# Fitting a nanobody to a surface of acids and methionines

How does a binder cover oily side chains without stranding the charged groups beside them? The site considered here, on a putative transmembrane region and signal peptide protein from Pirellulaceae, mixes methionines, valine and aromatic rings with acidic and basic residues. Burying the first kind generally pays, while the second needs hydrogen bonds or salt bridges to replace lost water.

The structures and outcomes that follow are a model's predictions, plausible but untested by experiment.

The target, possibly a single domain of the protein: MSRYSMFAVLPCLVFASIVPAQGDEHTQPLLKRLAGVWDVEEGVNQGEEIPEDELEGTIMKIEKNMIITYDREKREVYRALFTVDETKKPVQIDMTTEMKGMPPMKSLGIIQMEEGDEFELCYALPGADRPKEFQSPKGSKVMLFEAERED

The starting nanobody: EVQLVESGGGLVQPGRSLTLSCAASGFTFNLDPMGWYRQAPGKQRELVAAIISDYGSYADSVKGRFTISRDNAKNSIYLQMNSLRPEDTALYYCAKYSSGFSSNFYPENVDYWGQGTQVTVSS

Modelled complex:
């Protein structure tokens, strides 16, 4: 979680150890830090790595409590409302998909953000238990994605 | 090449049952979401049931009467249709979506369609 582990105070210095301003990413709710557009860099589907040519160009757009995933052809392939529980470790995320004419489906997951530029999302397919670790073993009903913030 | 072949349609009386089958080939069957759609004369194609892994979801119009299932050993999905009604008359299609992103079952996101099998419910 810490971006700066060194604190140095010199009268005529100001080096990389400057204390960040109050209210920066270390004190913001995870919901706010997730906001933005993210490139999906890696994915594992129930133990099988998703090929790069299928994953290339896939983005997750996160705004408020909504995740929308688009493929490289800009088709919407996933849409969910989500909530996070930062009192849990790993942080828990509950995603509820909405689709016209069908009942909502719920996926239970865990999420972690590293340095504000990358997150891992690990979630169970509908009907399966929340994963406890960031992995997608063969035979599991678990998806694992890594995403990097698009600049 | 991906192929989806439906079978099991026919003409039946109201209240009777049918089982539709869809045999799949050319992809990693047990990882990909699949579904059944239907199109009645003069209507738009509509999602009837979808399956992700072993989890089935149903349109309100068929809930409690239809059951979707998957047999990974036979690379097949099925639609058990009980208590059939005249309004269930339609051409039924098997559909395959791409892996990994498939909570959005819009027909425009279907990668492959089958040829369809006709179900007619009539006295």

Each variant is built on the running best, initially this nanobody, and compared with it. Residues are numbered sequentially along each chain, not by an antibody scheme.

## S53Y and G100H

Binder S53, in CDR2, grazes target Q46, L125 and K141, while G100, in CDR3, lies loosely against target N45, Y123 and M143. Enlarging both leaves predicted binding about the same, and the starting design stays.

The tyrosine settles against the serine's neighbours, and the histidine hydrogen bonds to target N45 and touches I50. Binder L31 and I52 lose packing, however, which may cancel the gains.

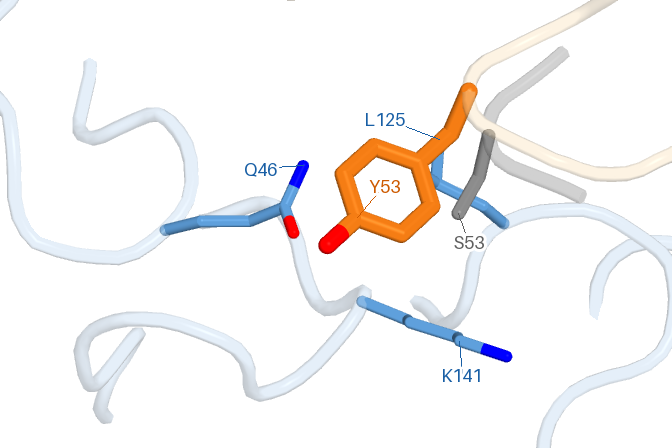
S53Y beside target Q46, L125 and K141, with the old side chain gray, the new one orange and target residues blue. Each close-up shows one of several predicted models, with close polar atoms joined by dashes; the text goes by what most predictions agree on, which may be fewer bonds.

## I52F and D54Q

In CDR2, binder I52 rests on target M105, L125 and P126, and D54 forms a salt bridge with target K141. With phenylalanine and glutamine in their places, the variant is predicted to bind far worse and is dropped.

The ring keeps target M105 and P126 but loses L125, and the neutral glutamine finds no lasting partner. Poorer fit, the missing charge pair or both could be responsible.

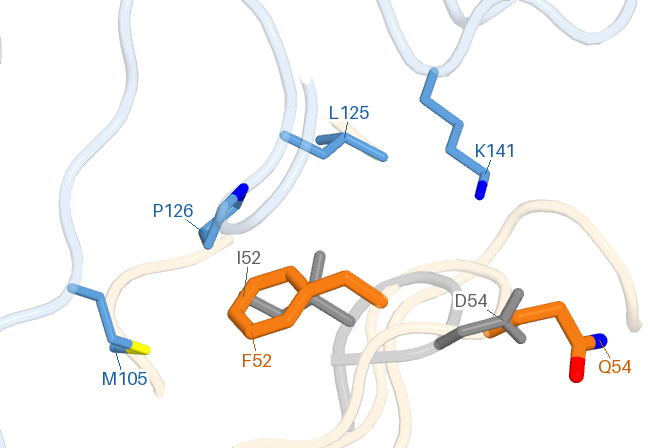
I52F and D54Q with target M105, L125, P126 and K141.

## G100S

Binder G100, which only brushes target N45, Y123 and M143, now changes alone. Serine is predicted to boost binding, and this variant becomes the running best.

S100 hydrogen bonds to target E54 through both backbone and side chain. Further along the loop, binder N104 gains a backbone bond with target V77, and D111 a salt bridge with target R75. A small hydroxyl suits a carboxylate neighbour, and it may also steady a loop that glycine leaves flexible.

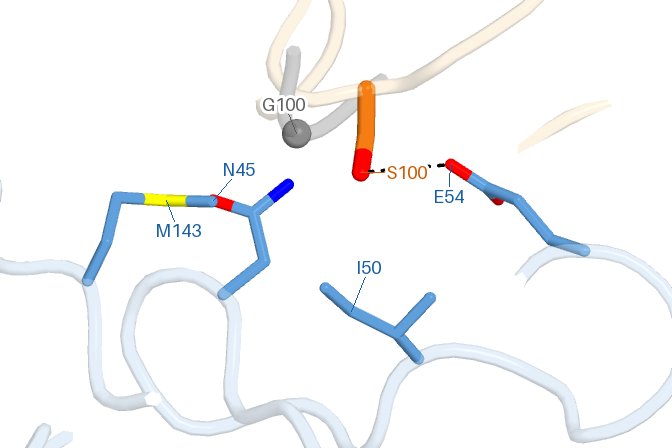
G100S among target N45, I50, E54 and M143.

## S100I and F101E

Binder S100 bonds to target E54, and F101 lies on target T58, V77 and F145. Making the first hydrophobic and the second acidic is predicted to diminish binding, so neither change is kept.

The isoleucine meets target D71 and V77 in place of E54, the glutamate retains only V77, and binder S103 and N104 lose their backbone bonds to that valine. Both changes plausibly mismatch their surroundings, one removing a donor near an acid and the other bringing charge to a nonpolar patch.

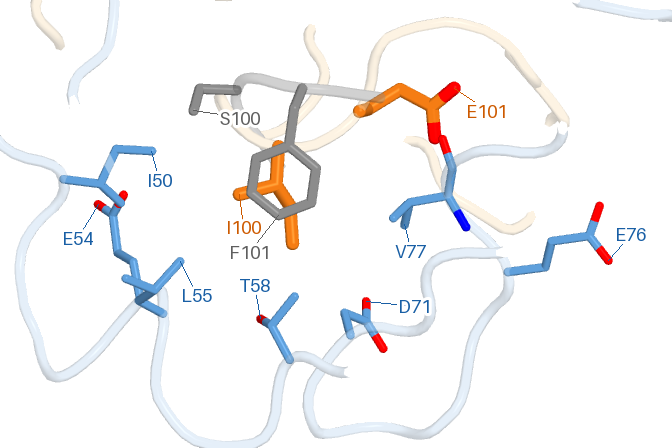
S100I and F101E with target E54, T58, D71 and V77.

## F101Y and S103Q

Binder F101, on target T58, V77 and F145, gains a hydroxyl. S103, which pairs its backbone with target V77 and leans on Y78, becomes glutamine. The result is predicted to bind better, and both changes carry forward.

Y101 keeps the ring's contacts, adds target E54, L55 and T69, and hydrogen bonds to T58. Q103 repeats what serine does. The contacts point toward the tyrosine, though no variant separates the two changes.

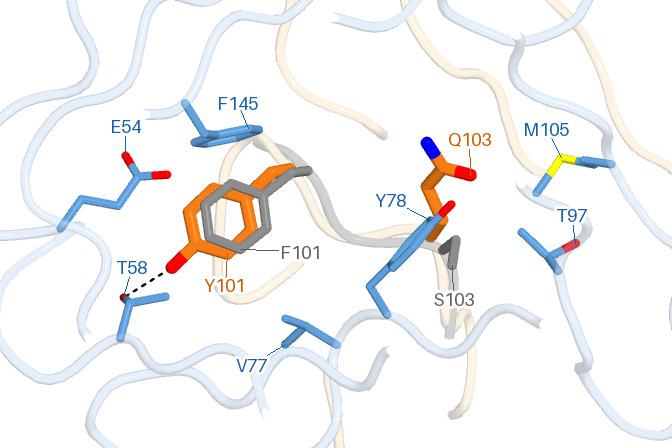
F101Y and S103Q with target E54, T58, V77, Y78 and F145.

## S57G and S98D

Binder S57 skims target M102, P103 and M105, and S98 hydrogen bonds to target D71. Predicted binding falls with glycine and aspartate here, leaving the running best in place.

D98 forms a salt bridge with target R75 but sits close to the acidic D71 and E73. Meanwhile binder D111 loses its own bridge to that arginine. The design seems to trade one charge pair for another while adding repulsion, although the glycine may contribute too.

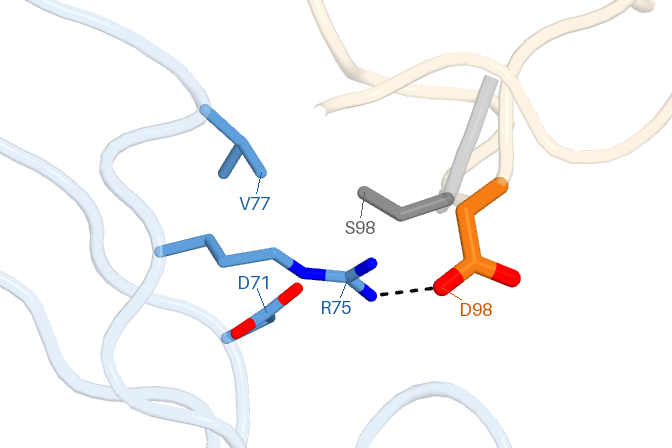
S98D near target D71, R75 and V77.

## S99R

Binder S99 sits against target E54. An arginine there makes little difference to predicted binding and is not adopted.

R99 reaches target D71 for a salt bridge, but also approaches the positive R72 and R75, and binder S98 loses its bond to D71. On a patch of mixed charge, attraction and repulsion probably offset each other.

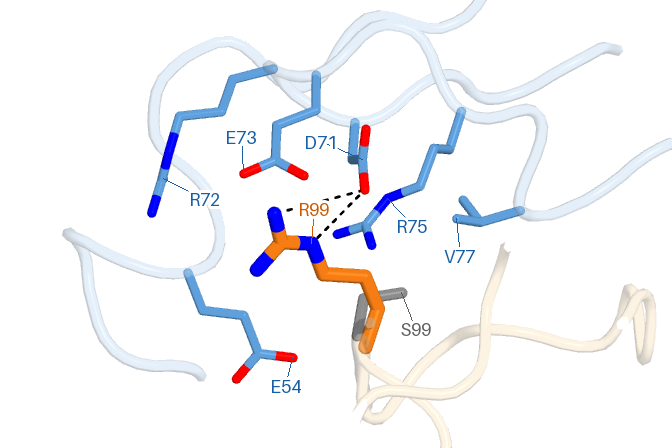
S99R with target E54, D71, R72 and R75.

## L31Y and Y101G

Binder L31, in CDR1, contacts target N45, Q46 and E48. Y101 spreads over target E54, L55, T58, T69, V77 and F145. Adding a ring at the first position and removing it at the second is predicted to diminish binding sharply, and the variant is discarded.

Y31 only grazes target Q46, and glycine has no side chain to cover the surface around target V77 and F145. Binder S53, S98 and S100 also lose hydrogen bonds. The vacated patch is a likely cause, though both changed positions lose packing.

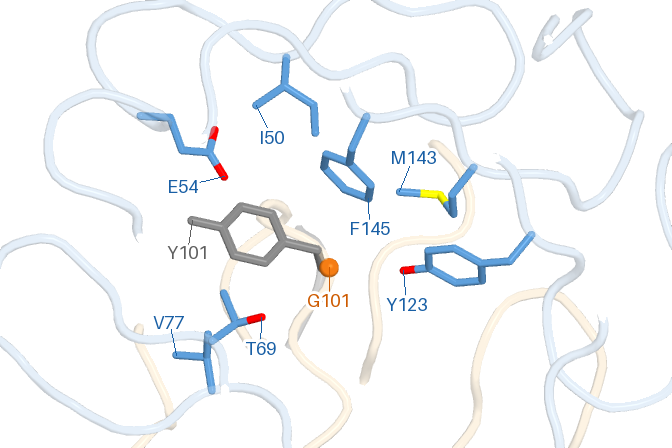
Y101G with target E54, T69, V77 and F145.

## S100R and D111A

Binder S100 hydrogen bonds to target E54, while D111 pairs with target R75. The arginine and alanine variant is predicted to bind worse and is set aside.

R100 forms salt bridges with target E48 and E54, but A111 holds nothing, and binder Y101 slips off E54. The new, probably water-exposed charge pairs apparently fail to repay the interactions given up.

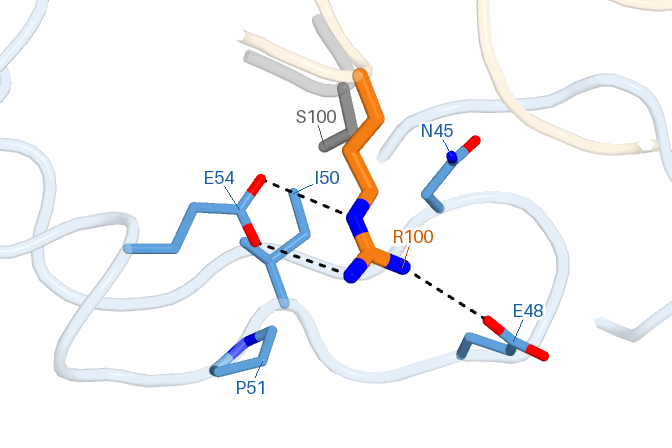
S100R beside target N45, E48, I50 and E54.

## F105I

Binder F105 lies against target M99 and M105. Isoleucine, also hydrophobic, is predicted to bind far worse in this position, so phenylalanine stays.

I105 touches target M102 instead, and CDR2 loosens at target Q46, L125 and G127. As a lone change, this is strong evidence about the position. Methionines pack well against aromatic faces, and a shorter, branched side chain probably cannot span the same gap.

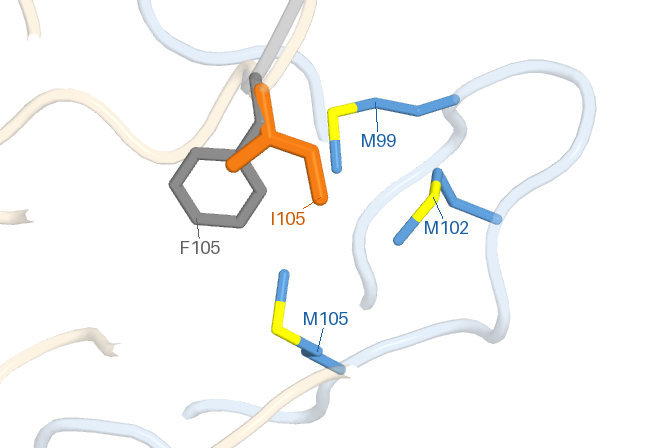
F105I among target M99, M102 and M105.

## L31V and Y101S

Binder L31, against target N45, Q46 and E48, shrinks to valine. Y101, which covers the patch around target V77 and F145 and bonds to T58, becomes serine. Predicted binding drops steeply, and neither change survives.

Valine still reaches target N45 and Q46, but serine makes no stable contact. With position 31 changed only mildly, suspicion falls on the missing ring: a hydroxyl seems of little use without the scaffold that carries it to the target.

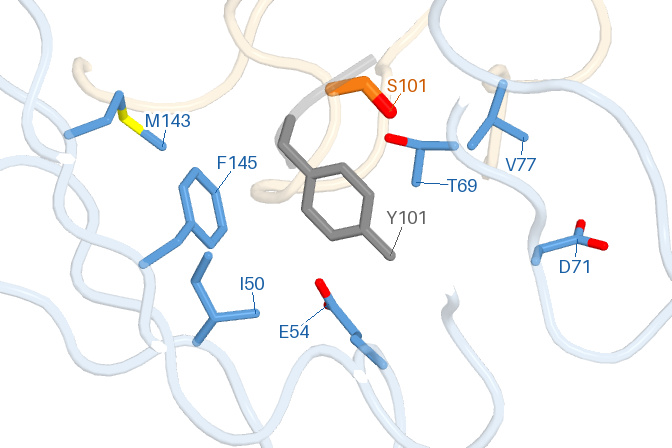
Y101S with target E54, T69, V77 and F145.

## D54E and N109L

Binder D54 pairs with target K141, and N109 hydrogen bonds to the backbone of target E76. With glutamate and leucine, the variant is predicted to bind about as well as the running best, which stands.

The longer acid preserves the salt bridge. Leucine gives up the hydrogen bond but lies against target R75 and V77, perhaps an even exchange.

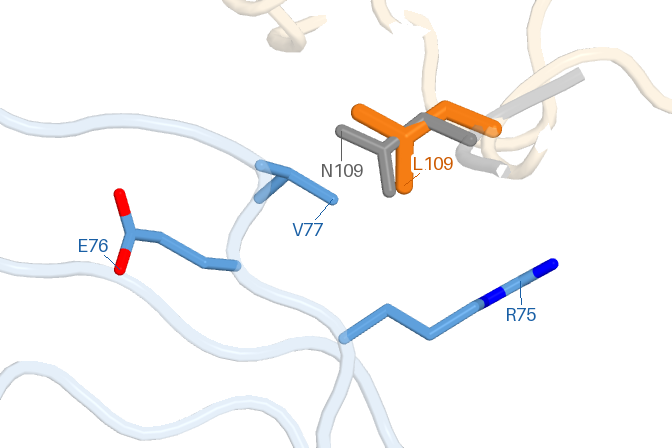
N109L alongside target R75, E76 and V77.

## S102M and D111Q

Binder S102 has only glancing contact with target V77, and D111 bridges to target R75. Changing them to methionine and glutamine is predicted to diminish binding, and the pair is left behind.

The methionine reaches target Y78, but glutamine has no steady partner, and binder L31, S98 and Y101 each give up some contact. Both variants that remove the charge of D111 fare worse, suggesting that it matters, although each includes another change.

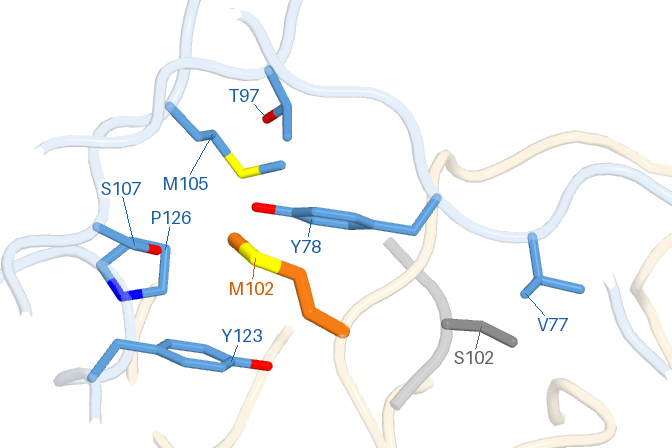
S102M with target V77, Y78, T97 and M105.

## L31T and N104F

Binder L31 touches target N45, Q46 and E48. N104 lies along target E76, V77 and Y78, hydrogen bonding to the side chain and backbone of E76. The variant with threonine and phenylalanine is predicted to bind worse and is not kept.

T31 bonds to target N45 but leaves E48. F104 retains the backbone pairing with target V77 and reaches R79, T97 and M99, yet loses the bonds to E76. Broader packing may not replace well-aligned polar contacts, though the two changes cannot be disentangled.

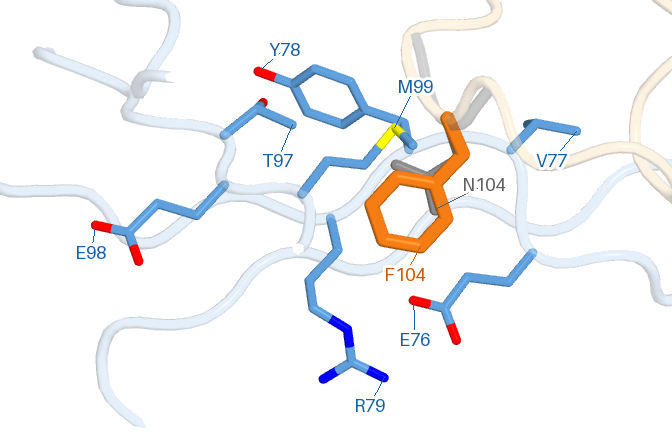
N104F with target E76, V77, R79, T97 and M99.

## S53A

Binder S53 hydrogen bonds to target Q46 in the running best. Removing its hydroxyl leaves predicted binding essentially unchanged, and serine remains.

Alanine sits lightly by target Q46 and L125, while binder I52 gains contact with target P126. The serine's bond comes and goes across variants, so it is probably worth little.

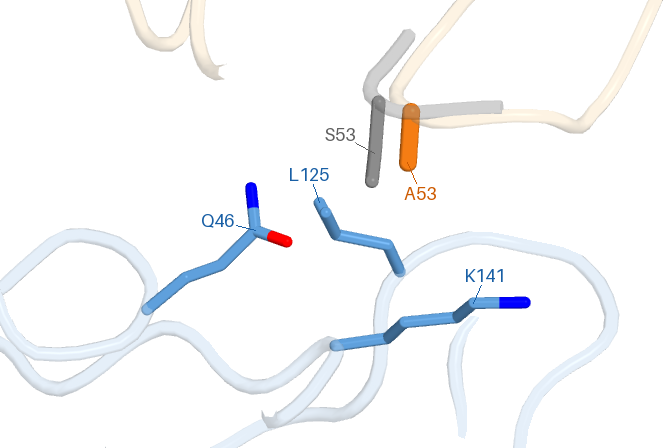
S53A near target Q46, L125 and K141.

## S99K

Binder S99, resting on target E54, becomes lysine. The prediction is for similar binding, so the running best holds.

K99 lies against target D71 without forming a salt bridge, close to the like charges of R72 and R75. Binder S98 switches its hydrogen bond from target D71 to R75. As with arginine, the mixed surroundings seem to offer a cation no net reward.

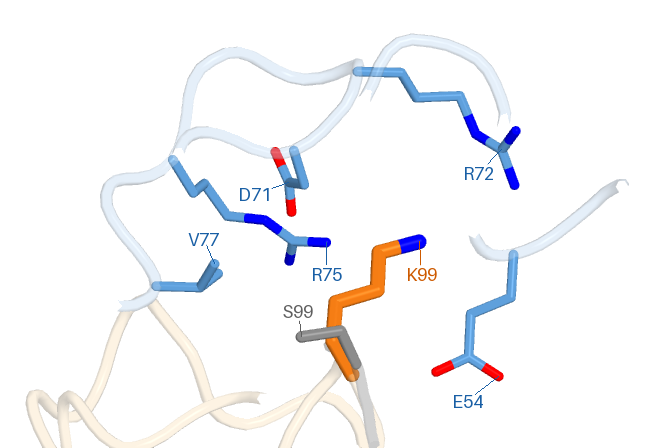
S99K with target E54, D71, R72 and R75.

## D32Y and S102N

Binder D32, in CDR1, has no lasting target contact, and S102 just brushes target V77. Tyrosine and asparagine together are predicted to boost binding, giving a new running best.

Y32 packs against target E54 and hydrogen bonds to it, N102 settles onto target V77, and binder L31 gains a backbone bond to target N45. Replacing an acid with a neutral donor plausibly suits this acidic edge of the site.

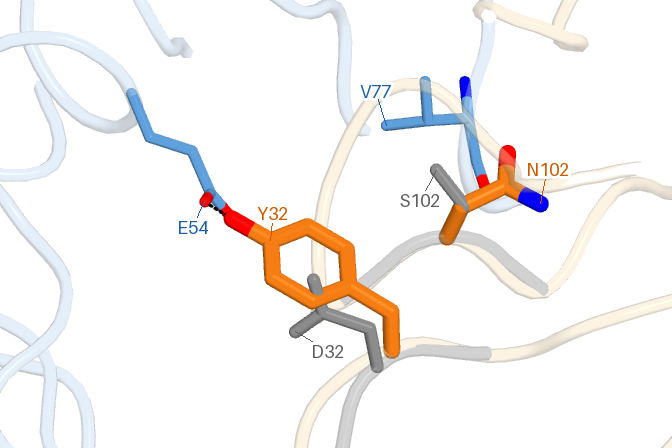
D32Y and S102N with target E54 and V77.

## S53A and N102S

Binder S53 now only skirts target Q46, L125 and K141, and N102 rests on target V77. Alanine at the first position and a return to serine at the second have no clear effect on predicted binding, and neither is adopted.

A53 contacts target K141, and S102 bonds to the backbone of target V77. Since S53A alone is neutral earlier, asparagine looks dispensable, which indirectly favors Y32 as the source of the preceding gain.

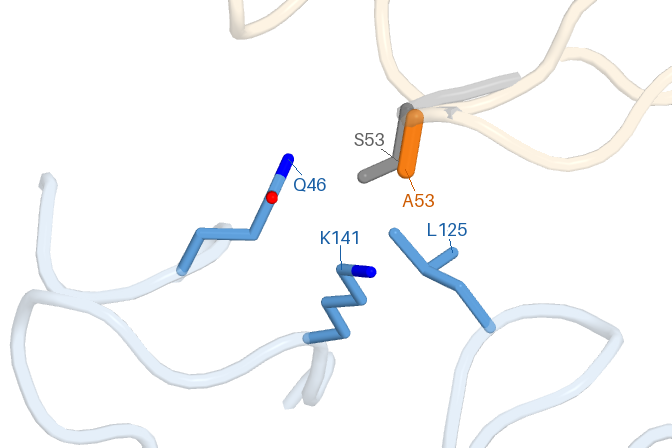
S53A beside target Q46, L125 and K141.

## The overall best: D32Y, G100S, F101Y, S102N and S103Q

The design carrying these five changes is predicted to bind far better than the starting nanobody, and its interface is modelled with confidence.

Its sequence: EVQLVESGGGLVQPGRSLTLSCAASGFTFNLYPMGWYRQAPGKQRELVAAIISDYGSYADSVKGRFTISRDNAKNSIYLQMNSLRPEDTALYYCAKYSSSYNQNFYPENVDYWGQGTQVTVSS

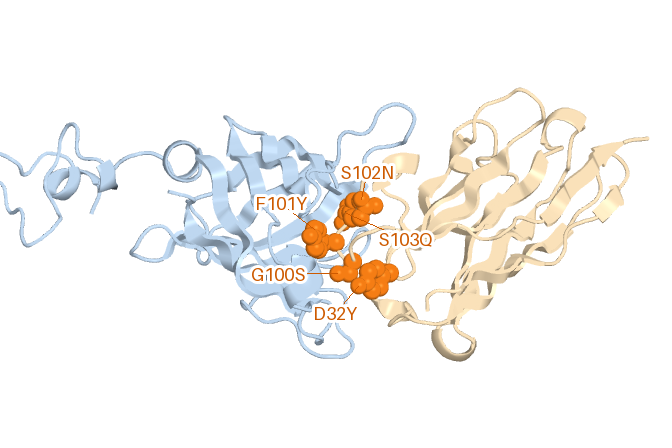
The final complex, with the target pale blue, the binder pale orange and side chains that differ from the start as orange spheres.

## What this target wants

The predictions favor aromatic rings at two CDR3 positions. Binder Y101 covers target T69, V77 and F145 while bonding to T58, and F105 lies against target M99 and M105. Every variant that removes either ring fares worse, and at 105 even a hydrophobic isoleucine falls far short.

Around these rings, the predictions favor neutral hydrogen bonders facing the target's acids: binder S100 and probably Y32 at target E54, and N104 at target E76, with the backbone of binder 103 and 104 paired to target V77. Acids at binder 54 and 111, opposite target K141 and R75, look worth keeping, though that evidence comes from paired changes. Binder positions 53, 99 and 109 tolerate the substitutions tried, and 102 accepts serine or asparagine.

The predictions argue against small or acidic residues at binder 101, and against trading established polar bonds for bulk. They also give no reason to add charge at binder 98 to 100, where a new salt bridge tends to bring a repelling neighbour or displace an existing contact.